Researcher: The target is an archaeal protein containing a leucine-rich repeat domain, and the binder is an antibody Fv, numbered sequentially along each chain.

Target: MSNYINYISLPENIGEMEGLCKLFMQNNQLESFPDSISQLRSLRAIGLQNNRLREFPECIQHLNLTYANLSGNPIKKYPNKLE

Starting design: VH: QVQLVQSGAEVKKPGSSVKVSCKASGYTFKTHAMHWVRQAPGQGLEWIGYIILLLGMIEYNQKFKDKATITADESTNTAYMELSSLRSEDTAVYYCAREHGPLDYWGQGTLVTVSS VL: DIQMTQSPSTLSASVGDRVTITCSASSSVEFLHWYQQKPGKAPKLLIYTADNLESGVPARFSGSGSGTEFTLTISSLQPDDFATYYCHQDWFPPYTFGQGTKVEVK

Modelled complex:
Amino acid sequence: MSNYINYISLPENIGEMEGLCKLFMQNNQLESFPDSISQLRSLRAIGLQNNRLREFPECIQHLNLTYANLSGNPIKKYPNKLE
Amino acid sequence: QVQLVQSGAEVKKPGSSVKVSCKASGYTFKTHAMHWVRQAPGQGLEWIGYIILLLGMIEYNQKFKDKATITADESTNTAYMELSSLRSEDTAVYYCAREHGPLDYWGQGTLVTVSS
Amino acid sequence: DIQMTQSPSTLSASVGDRVTITCSASSSVEFLHWYQQKPGKAPKLLIYTADNLESGVPARFSGSGSGTEFTLTISSLQPDDFATYYCHQDWFPPYTFGQGTKVEVK
């Protein structure tokens, strides 16, 4: 659970967080993700509920997630395949 | 090589506070969570919370949110935990531990003894 | 909160014995780890994510399980293995440990 309720974006170098398995950023103001998110090969869980995402965050599609929560975002179009 | 070196043992009176330090070396400090875990004498392990500097994130176990304050200083690669309003039941060994997947490296522990 | 329950709490064993310790979670967890702790020392990681042996840990240690049921096995107990063992989940906060299993000399 995040202690920063007003995140608008994540650091561009978040992909340097080797060994990160979980990222819970619910209840923030995120509008997008940096491309380096795709480098988090150990990431298994992402919580994004109640943010400002208007599009599906494509950068997470190739991760090995077992949990992803995007509820409460104004996403207009989902990709054809969701895990 | 990864090392976590903690500050020395403390003996404190009830009602006081203590600040435990954990100096990290051998890895990129700001990109890893630093956790705090306690162990009361003869007891098991309890998770207190963590800090991740790159994300500006601090998360507490609800049990400890009014007891512990976790901070860090990137310029010295040092994490801190301050315990306030100490009581005898706060007597424990306090560990810092680095997250890389699991908690893979631990400090040597800091004994905090609270007695009148 | 996800509660972790270990069994047994104490186990008496001899050098050469096969030792099995179990850990039950109150709900499914993706990340379950095993630690060894000796008196006066910090915990030491043995097994991460149920069944991965940490570098430098002897091959006699192994882990198994998924979901809510997990097992740590020591195939042939050695003198260095008399210690307390903890399971730990860091899937969802608060991150919780089992109460511990003390393996002691028979």
């Amino acid at each position: 659970m995040s202690n920063y309720i007003n995140y608008i974006s994540l650091p561009e170098n978040i992909g340097e967080m080797e060994g990160l398995c979980k990222l819970f950023m619910q209840n923030n103001q995120l509008e997008s993700f940096p491309d380096s998110i795709s480098q988090l090969r150990s990431l298994r869980a992402i919580g994004l509920q109640n943010n400002r995402l208007r599009e599906f965050p494509e950068c997470i599609q190739h991760l090995n997630l077992t949990y992803a929560n995007l509820s409460g975002n104004p996403i207009k179009k989902y990709p054809n395949k969701l895990e | 090589q990864v090392q976590l070196v903690q500050s020395g043992a403390e003996v404190k009176k009830p009602g006081s506070s203590v600040k435990v330090s954990c100096k990290a070396s051998g890895y990129t400090f700001k990109t890893h969570a630093m956790h705090w875990v306690r162990q009361a004498p003869g007891q098991g392990l309890e998770w207190i919370g963590y800090i991740i500097l790159l994300l500006g994130m601090i998360e507490y176990n609800q049990k400890f949110k009014d007891k512990a304050t976790i901070t860090a200083d990137e310029s010295t690669n040092t994490a801190y935990m301050e315990l306030s309003s100490l009581r005898s039941e706060d007597t424990a060994v306090y560990y810092c531990a680095r997250e890389h997947g699991p908690l893979d490296y631990w400090g040597q522990g800091t004994l905090v003894t609270v007695s009148s | 909160d996800i509660q972790m329950t270990q069994s047994p709490s104490t186990l008496s064993a001899s050098v050469g014995d096969r030792v099995t310790i179990t850990c039950s979670a109150s709900s499914s967890v993706e990340f379950l780890h095993w630690y060894q702790q000796k008196p006066g020392k910090a915990p030491k990681l043995l097994i991460y994510t149920a069944d991965n042996l940490e570098s430098g840990v002897p091959a006699r240690f192994s882990g198994s399980g998924s979901g809510t049921e997990f097992t740590l096995t020591i195939s042939s107990l050695q003198p260095d293995d008399f210690a307390t063992y903890y399971c730990h989940q860091d899937w969802f906060p608060p991150y919780t440990f089992g109460q511990g299993t003390k393996v002691e000399v028979k």

What is the site like?

Modeller: It spans helix, loop and strand, mixing hydrophobic target residues such as I14, M17 and F24 with charged E18 and K22. All structures and binding effects here are computed estimates, untested by experiment.

Researcher: The first round is heavy-chain I52→V, in CDR-H2, where isoleucine packs against target M17. Does it favour binding?

Modeller: It is predicted to, and becomes the best design so far. Valine only grazes M17, while light-chain W91 gains target F24 and light-chain F92 loses target Y67. Trimming the side chain may let the antibody settle differently.

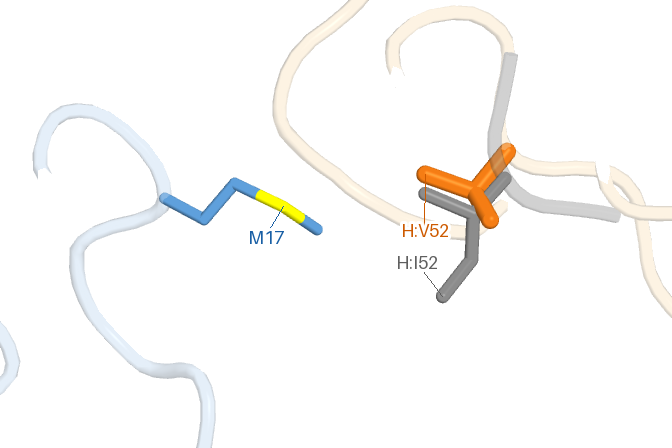
Heavy-chain I52→V beside target M17, with the old side chain gray, the new one orange and target residues blue. Dashes in these pictures mark polar contacts in a single prediction; the discussion ignores those that don't recur across predictions.

Researcher: Heavy-chain I58 just brushes target S2. Does I58→V improve complementarity?

Modeller: No, predicted binding is about the same, so isoleucine stays. A backbone hydrogen bond to target N3 appears, without evident benefit.

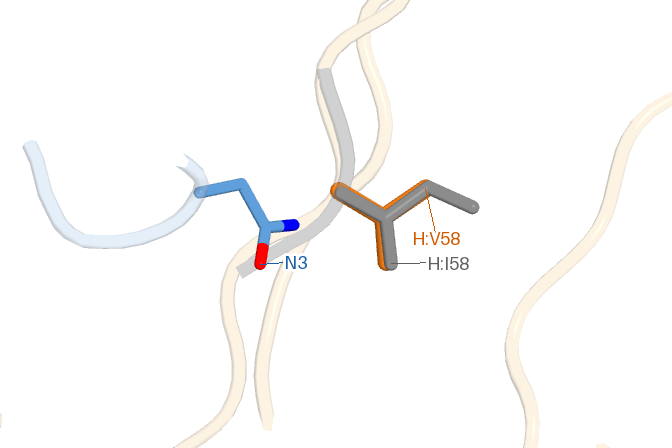
Heavy-chain I58→V with target N3.

Researcher: Heavy-chain G56 and G101 make backbone hydrogen bonds to target Y7 and G19, respectively. How does binding shift with G56→K and G101→K?

Modeller: Upward, in the prediction, and both are carried forward. K56 hardly reaches Y7 here. K101, in CDR-H3, keeps its bond and packs against target G19, C21 and S42. Its long side chain may fill space glycine leaves empty, though neither replacement is isolated.

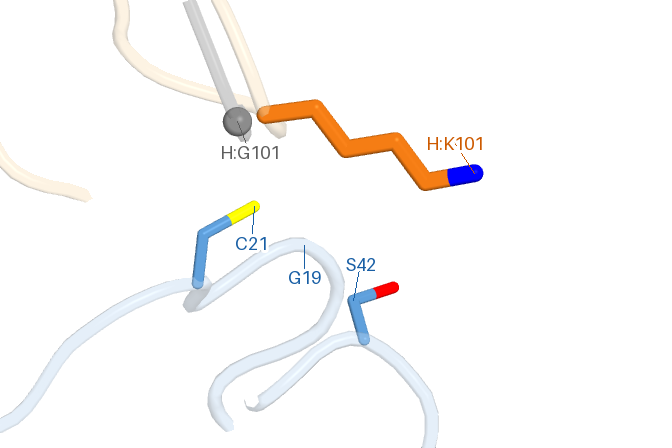
Heavy-chain G101→K with target G19, C21 and S42.

Researcher: Next come heavy-chain V52→D and L54→Y, with light-chain D90→T. V52 grazes target M17, L54 lies against P11, N13 and M17, and D90's backbone bonds to K22. Which way does binding move?

Modeller: Sharply downward, as modelled, and all are dropped. No reliable bound arrangement emerges. A charge beside hydrophobic M17 could be costly, but any of these replacements might be responsible.

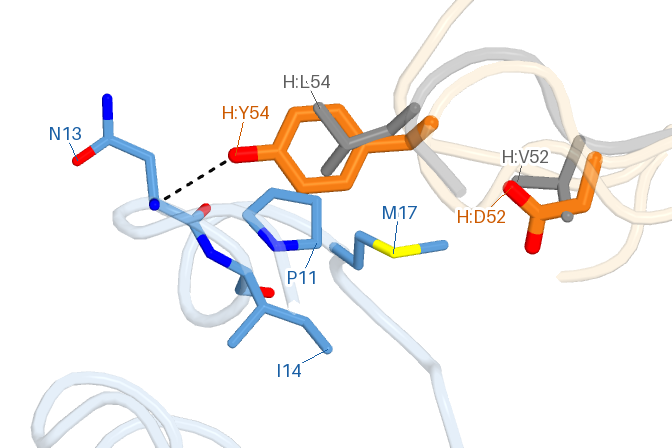
Heavy-chain L54→Y and V52→D with target P11, N13, I14 and M17.

Researcher: What about heavy-chain H100→D and K101→I, with light-chain F92→Y? H100 bonds to target E18's backbone and packs against E18 and G19. K101 meets G19, C21 and S42, while F92 has no stable contact.

Modeller: The set strongly disfavours predicted binding and is discarded. Again the placement is too uncertain to read contacts. Aspartate might repel E18, but its effect cannot be separated.

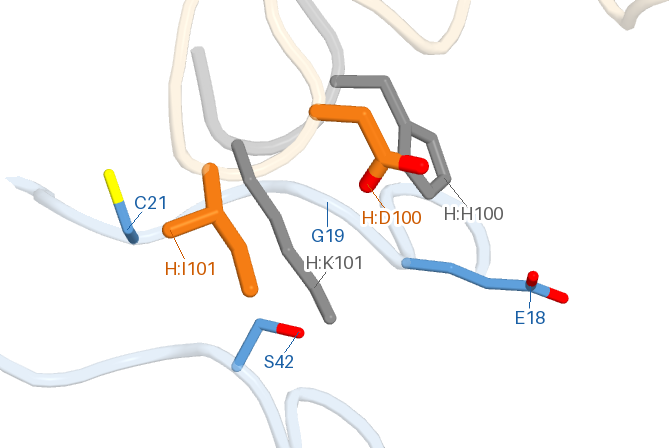
Heavy-chain K101→I and H100→D with target E18, G19, C21 and S42.

Researcher: Do heavy-chain L55→I and K101→L, with light-chain F92→W, improve the fit? L55 has a backbone bond to target Y7 and packs against P11, I14 and M17. K101 and F92 start as before.

Modeller: No, computed binding worsens, so none is kept. I55 preserves leucine's contacts and W92 reaches target F24 and Y67. L101 keeps its backbone bond but packs only against S42, a loss that may outweigh the gains.

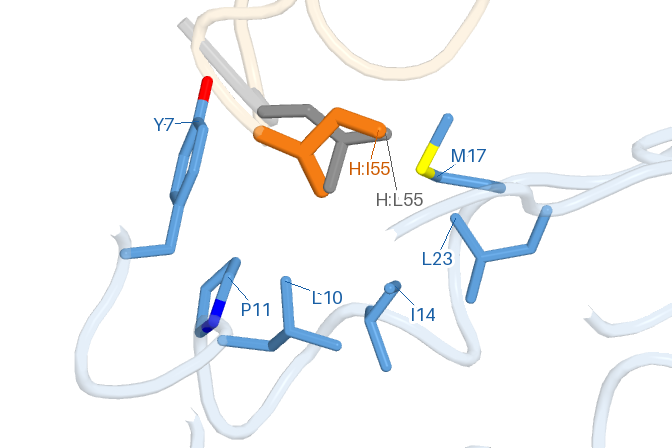
Heavy-chain L55→I with target Y7, P11, I14 and M17.

Researcher: How does binding shift with heavy-chain H100→K alone, replacing the histidine against target E18 and G19?

Modeller: It is predicted to fall steeply, so histidine stays. Lysine forms a salt bridge with E18 but loses the bond to its backbone and the G19 packing, and neighbouring K101 loses target C21. Histidine's shape and hydrogen bonding probably matter more than charge pairing.

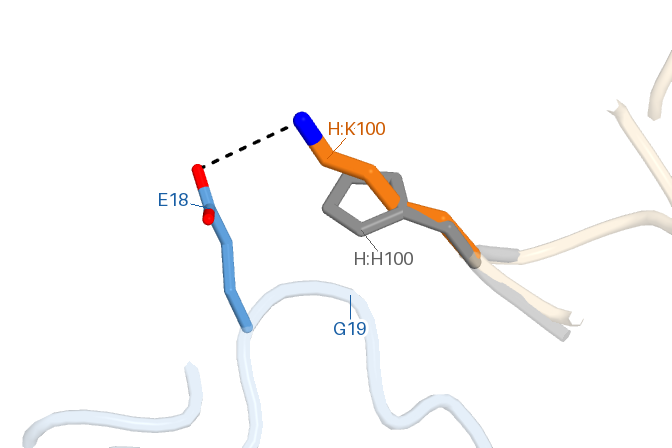
Heavy-chain H100→K with target E18 and G19.

Researcher: Now heavy-chain T31→N, with light-chain E30→L and F92→L. T31 packs against target E16 and M17, E30 hydrogen-bonds to T66, and F92 lacks a stable partner. Which direction?

Modeller: Upward, by prediction, making this the best design so far. N31 keeps E16, L30 brushes target T66 and Y67, and L92 grazes F24. Light-chain F31 gains target A45. The light chain may sit better, but these contacts don't clearly explain the gain.

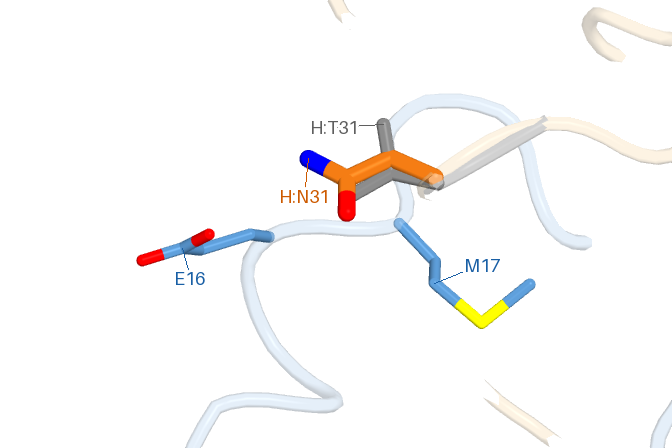
Heavy-chain T31→N with target E16 and M17.

Researcher: Light-chain F31 packs against target C21, K22, R44 and A45, and light-chain D90's backbone bonds to K22. Do F31→Y and D90→S favour binding?

Modeller: They are expected to disfavour it and are left behind. S90 keeps the bond. Y31 bonds to C21's backbone but packs only against C21, and light-chain W91 takes over K22 from Y95. The narrower packing at position 31 may contribute.

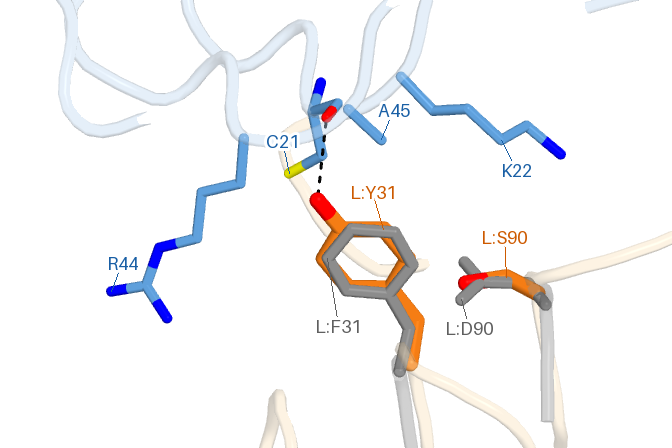
Light-chain F31→Y and D90→S with target C21, K22, R44 and A45.

Researcher: Is complementarity better with heavy-chain L55→T and K101→R, plus light-chain Y95→W? L55 meets target Y7, P11, I14 and M17, K101 meets G19 and C21, and Y95 rests against K22.

Modeller: No, modelled binding weakens, and the set is dropped. W95 keeps K22, and R101 keeps its backbone bond and C21 packing. T55 loses M17 and the Y7 bond, while heavy-chain K56 and H100 also lose hydrogen bonds. Threonine may be too small and polar for this patch.

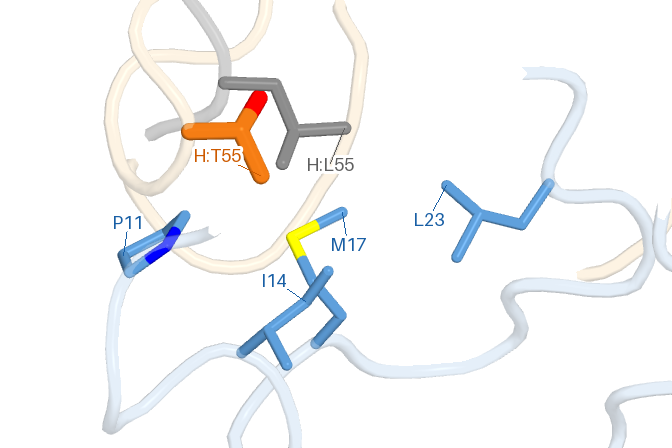
Heavy-chain L55→T with target P11, I14, M17 and L23.

Researcher: Heavy-chain Y50 packs against target M1 and bonds to S2's backbone. How does binding shift with Y50→F plus light-chain F31→Y, on the C21 to A45 patch?

Modeller: Downward, in the prediction, so neither stays. F50 has no lasting contact. Y31 again bonds to C21's backbone and loses A45, hinting that its hydroxyl displaces the ring, though either replacement could be the cause.

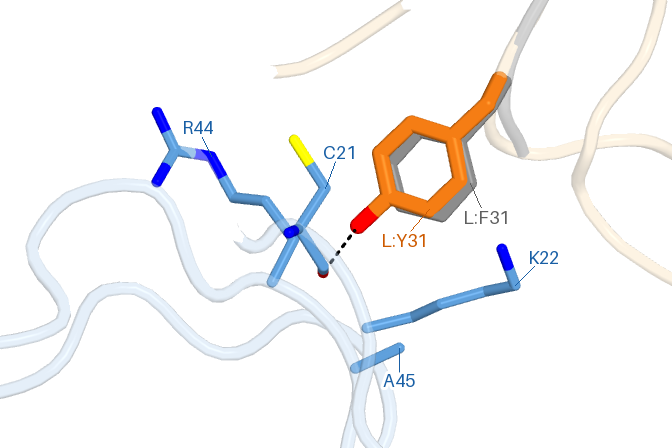
Light-chain F31→Y with target C21, K22, R44 and A45.

Researcher: Where does binding move with heavy-chain Y50→M alone, at that same M1 and S2 contact?

Modeller: Predicted binding stays roughly flat, and tyrosine is retained. Methionine makes no stable contact, and heavy-chain N31 gains bonds to target E18 as H100 loses its own. Y50's contacts look dispensable, which casts more suspicion on light-chain F31→Y.

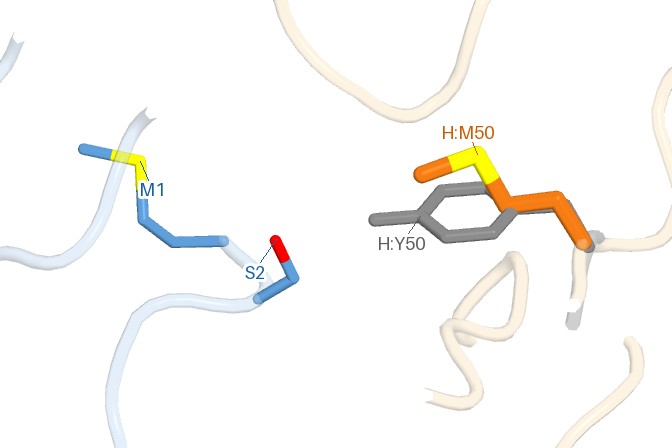
Heavy-chain Y50→M with target M1 and S2.

Researcher: Does heavy-chain K101→L alone favour binding? The lysine bonds to target G19 and packs against G19 and C21.

Modeller: It disfavours predicted binding, so lysine stays. Leucine holds G19 but loses C21, suggesting that reach matters here.

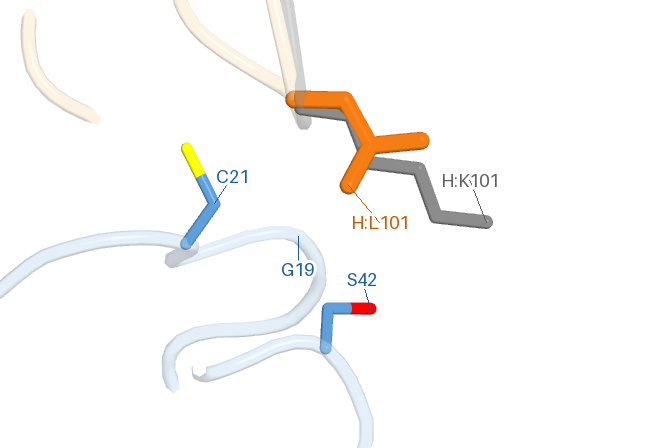
Heavy-chain K101→L with target G19, C21 and S42.

Researcher: Do heavy-chain V52→I and L54→F improve the fit? V52 grazes target M1 and M17, and L54 covers P11, N13 and M17.

Modeller: No, computed binding worsens, and both are dropped. I52 only brushes M17. F54 adds target I14, but heavy-chain N31 loses E16 and K56 loses its Y7 bond. Extra bulk may shift the loops, consistent with the earlier preference for valine.

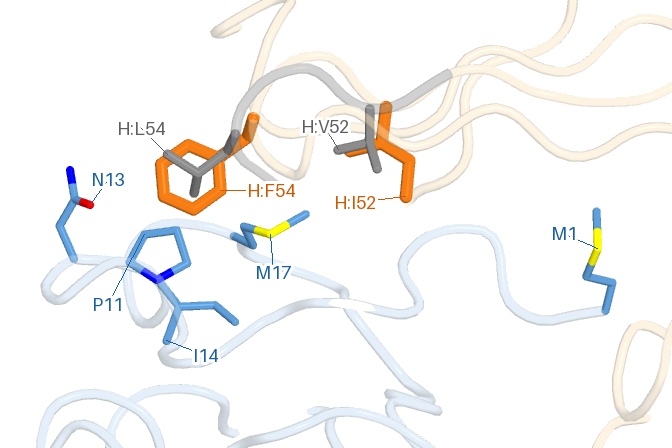
Heavy-chain L54→F and V52→I with target P11, N13, I14 and M17.

Researcher: How does binding shift with light-chain F31→T, replacing the ring against target C21, K22, R44 and A45?

Modeller: Downward, as modelled, so phenylalanine stays. Threonine merely grazes K22 and is probably too small to span that surface.

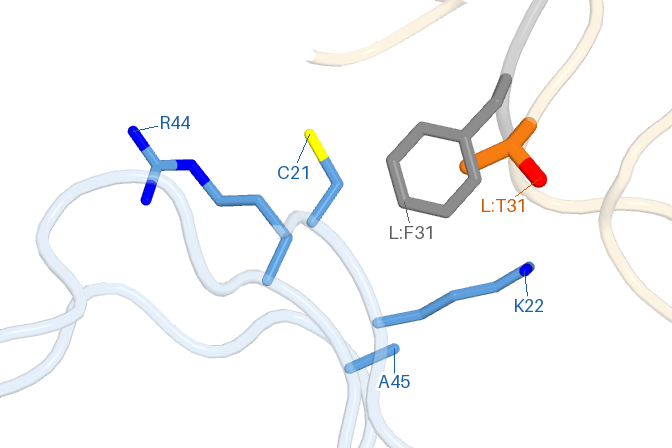
Light-chain F31→T with target C21, K22, R44 and A45.

Researcher: Which design is best overall?

Modeller: The one carrying heavy-chain T31→N, I52→V, G56→K and G101→K with light-chain E30→L and F92→L. It is predicted to bind far better than the start, with a confidently modelled interface.

Final design: VH: QVQLVQSGAEVKKPGSSVKVSCKASGYTFKNHAMHWVRQAPGQGLEWIGYIVLLLKMIEYNQKFKDKATITADESTNTAYMELSSLRSEDTAVYYCAREHKPLDYWGQGTLVTVSS VL: DIQMTQSPSTLSASVGDRVTITCSASSSVLFLHWYQQKPGKAPKLLIYTADNLESGVPARFSGSGSGTEFTLTISSLQPDDFATYYCHQDWLPPYTFGQGTKVEVK

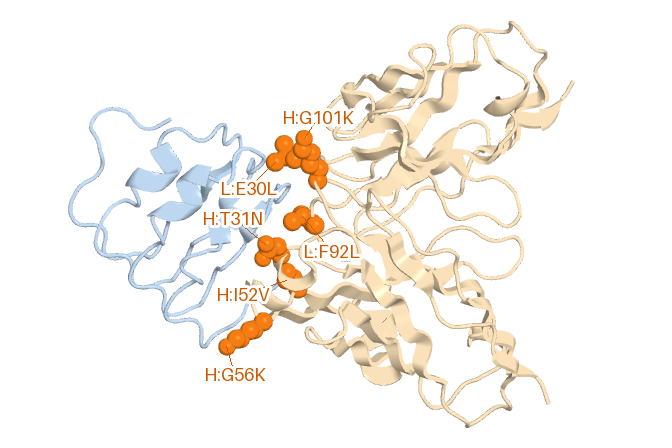
The final complex, with the target pale blue, the binder pale orange and side chains that differ from the start as orange spheres.

Researcher: What does this target want from a binder?

Modeller: The predictions favour leucines at heavy-chain 54 and 55 over the target's P11, I14 and M17 patch, with a compact valine at 52. At target E18, G19 and C21, they favour heavy-chain H100 for its backbone-directed hydrogen bond and a long lysine at 101. Light-chain 31 suits a phenylalanine spanning target C21, K22, R44 and A45. Light-chain D90 and Y95 hold target K22, and W91 covers F24, A45 and Y67, though none is varied alone.

The clearest replacements to avoid are lysine at heavy-chain 100, leucine at heavy-chain 101 and threonine at light-chain 31. Bulkier rings at heavy-chain 54, aspartate at heavy-chain 52 or 100 and tyrosine at light-chain 31 are suspect, but appear only in combinations. A new salt bridge or hydrogen bond is not expected to help much if existing packing is lost.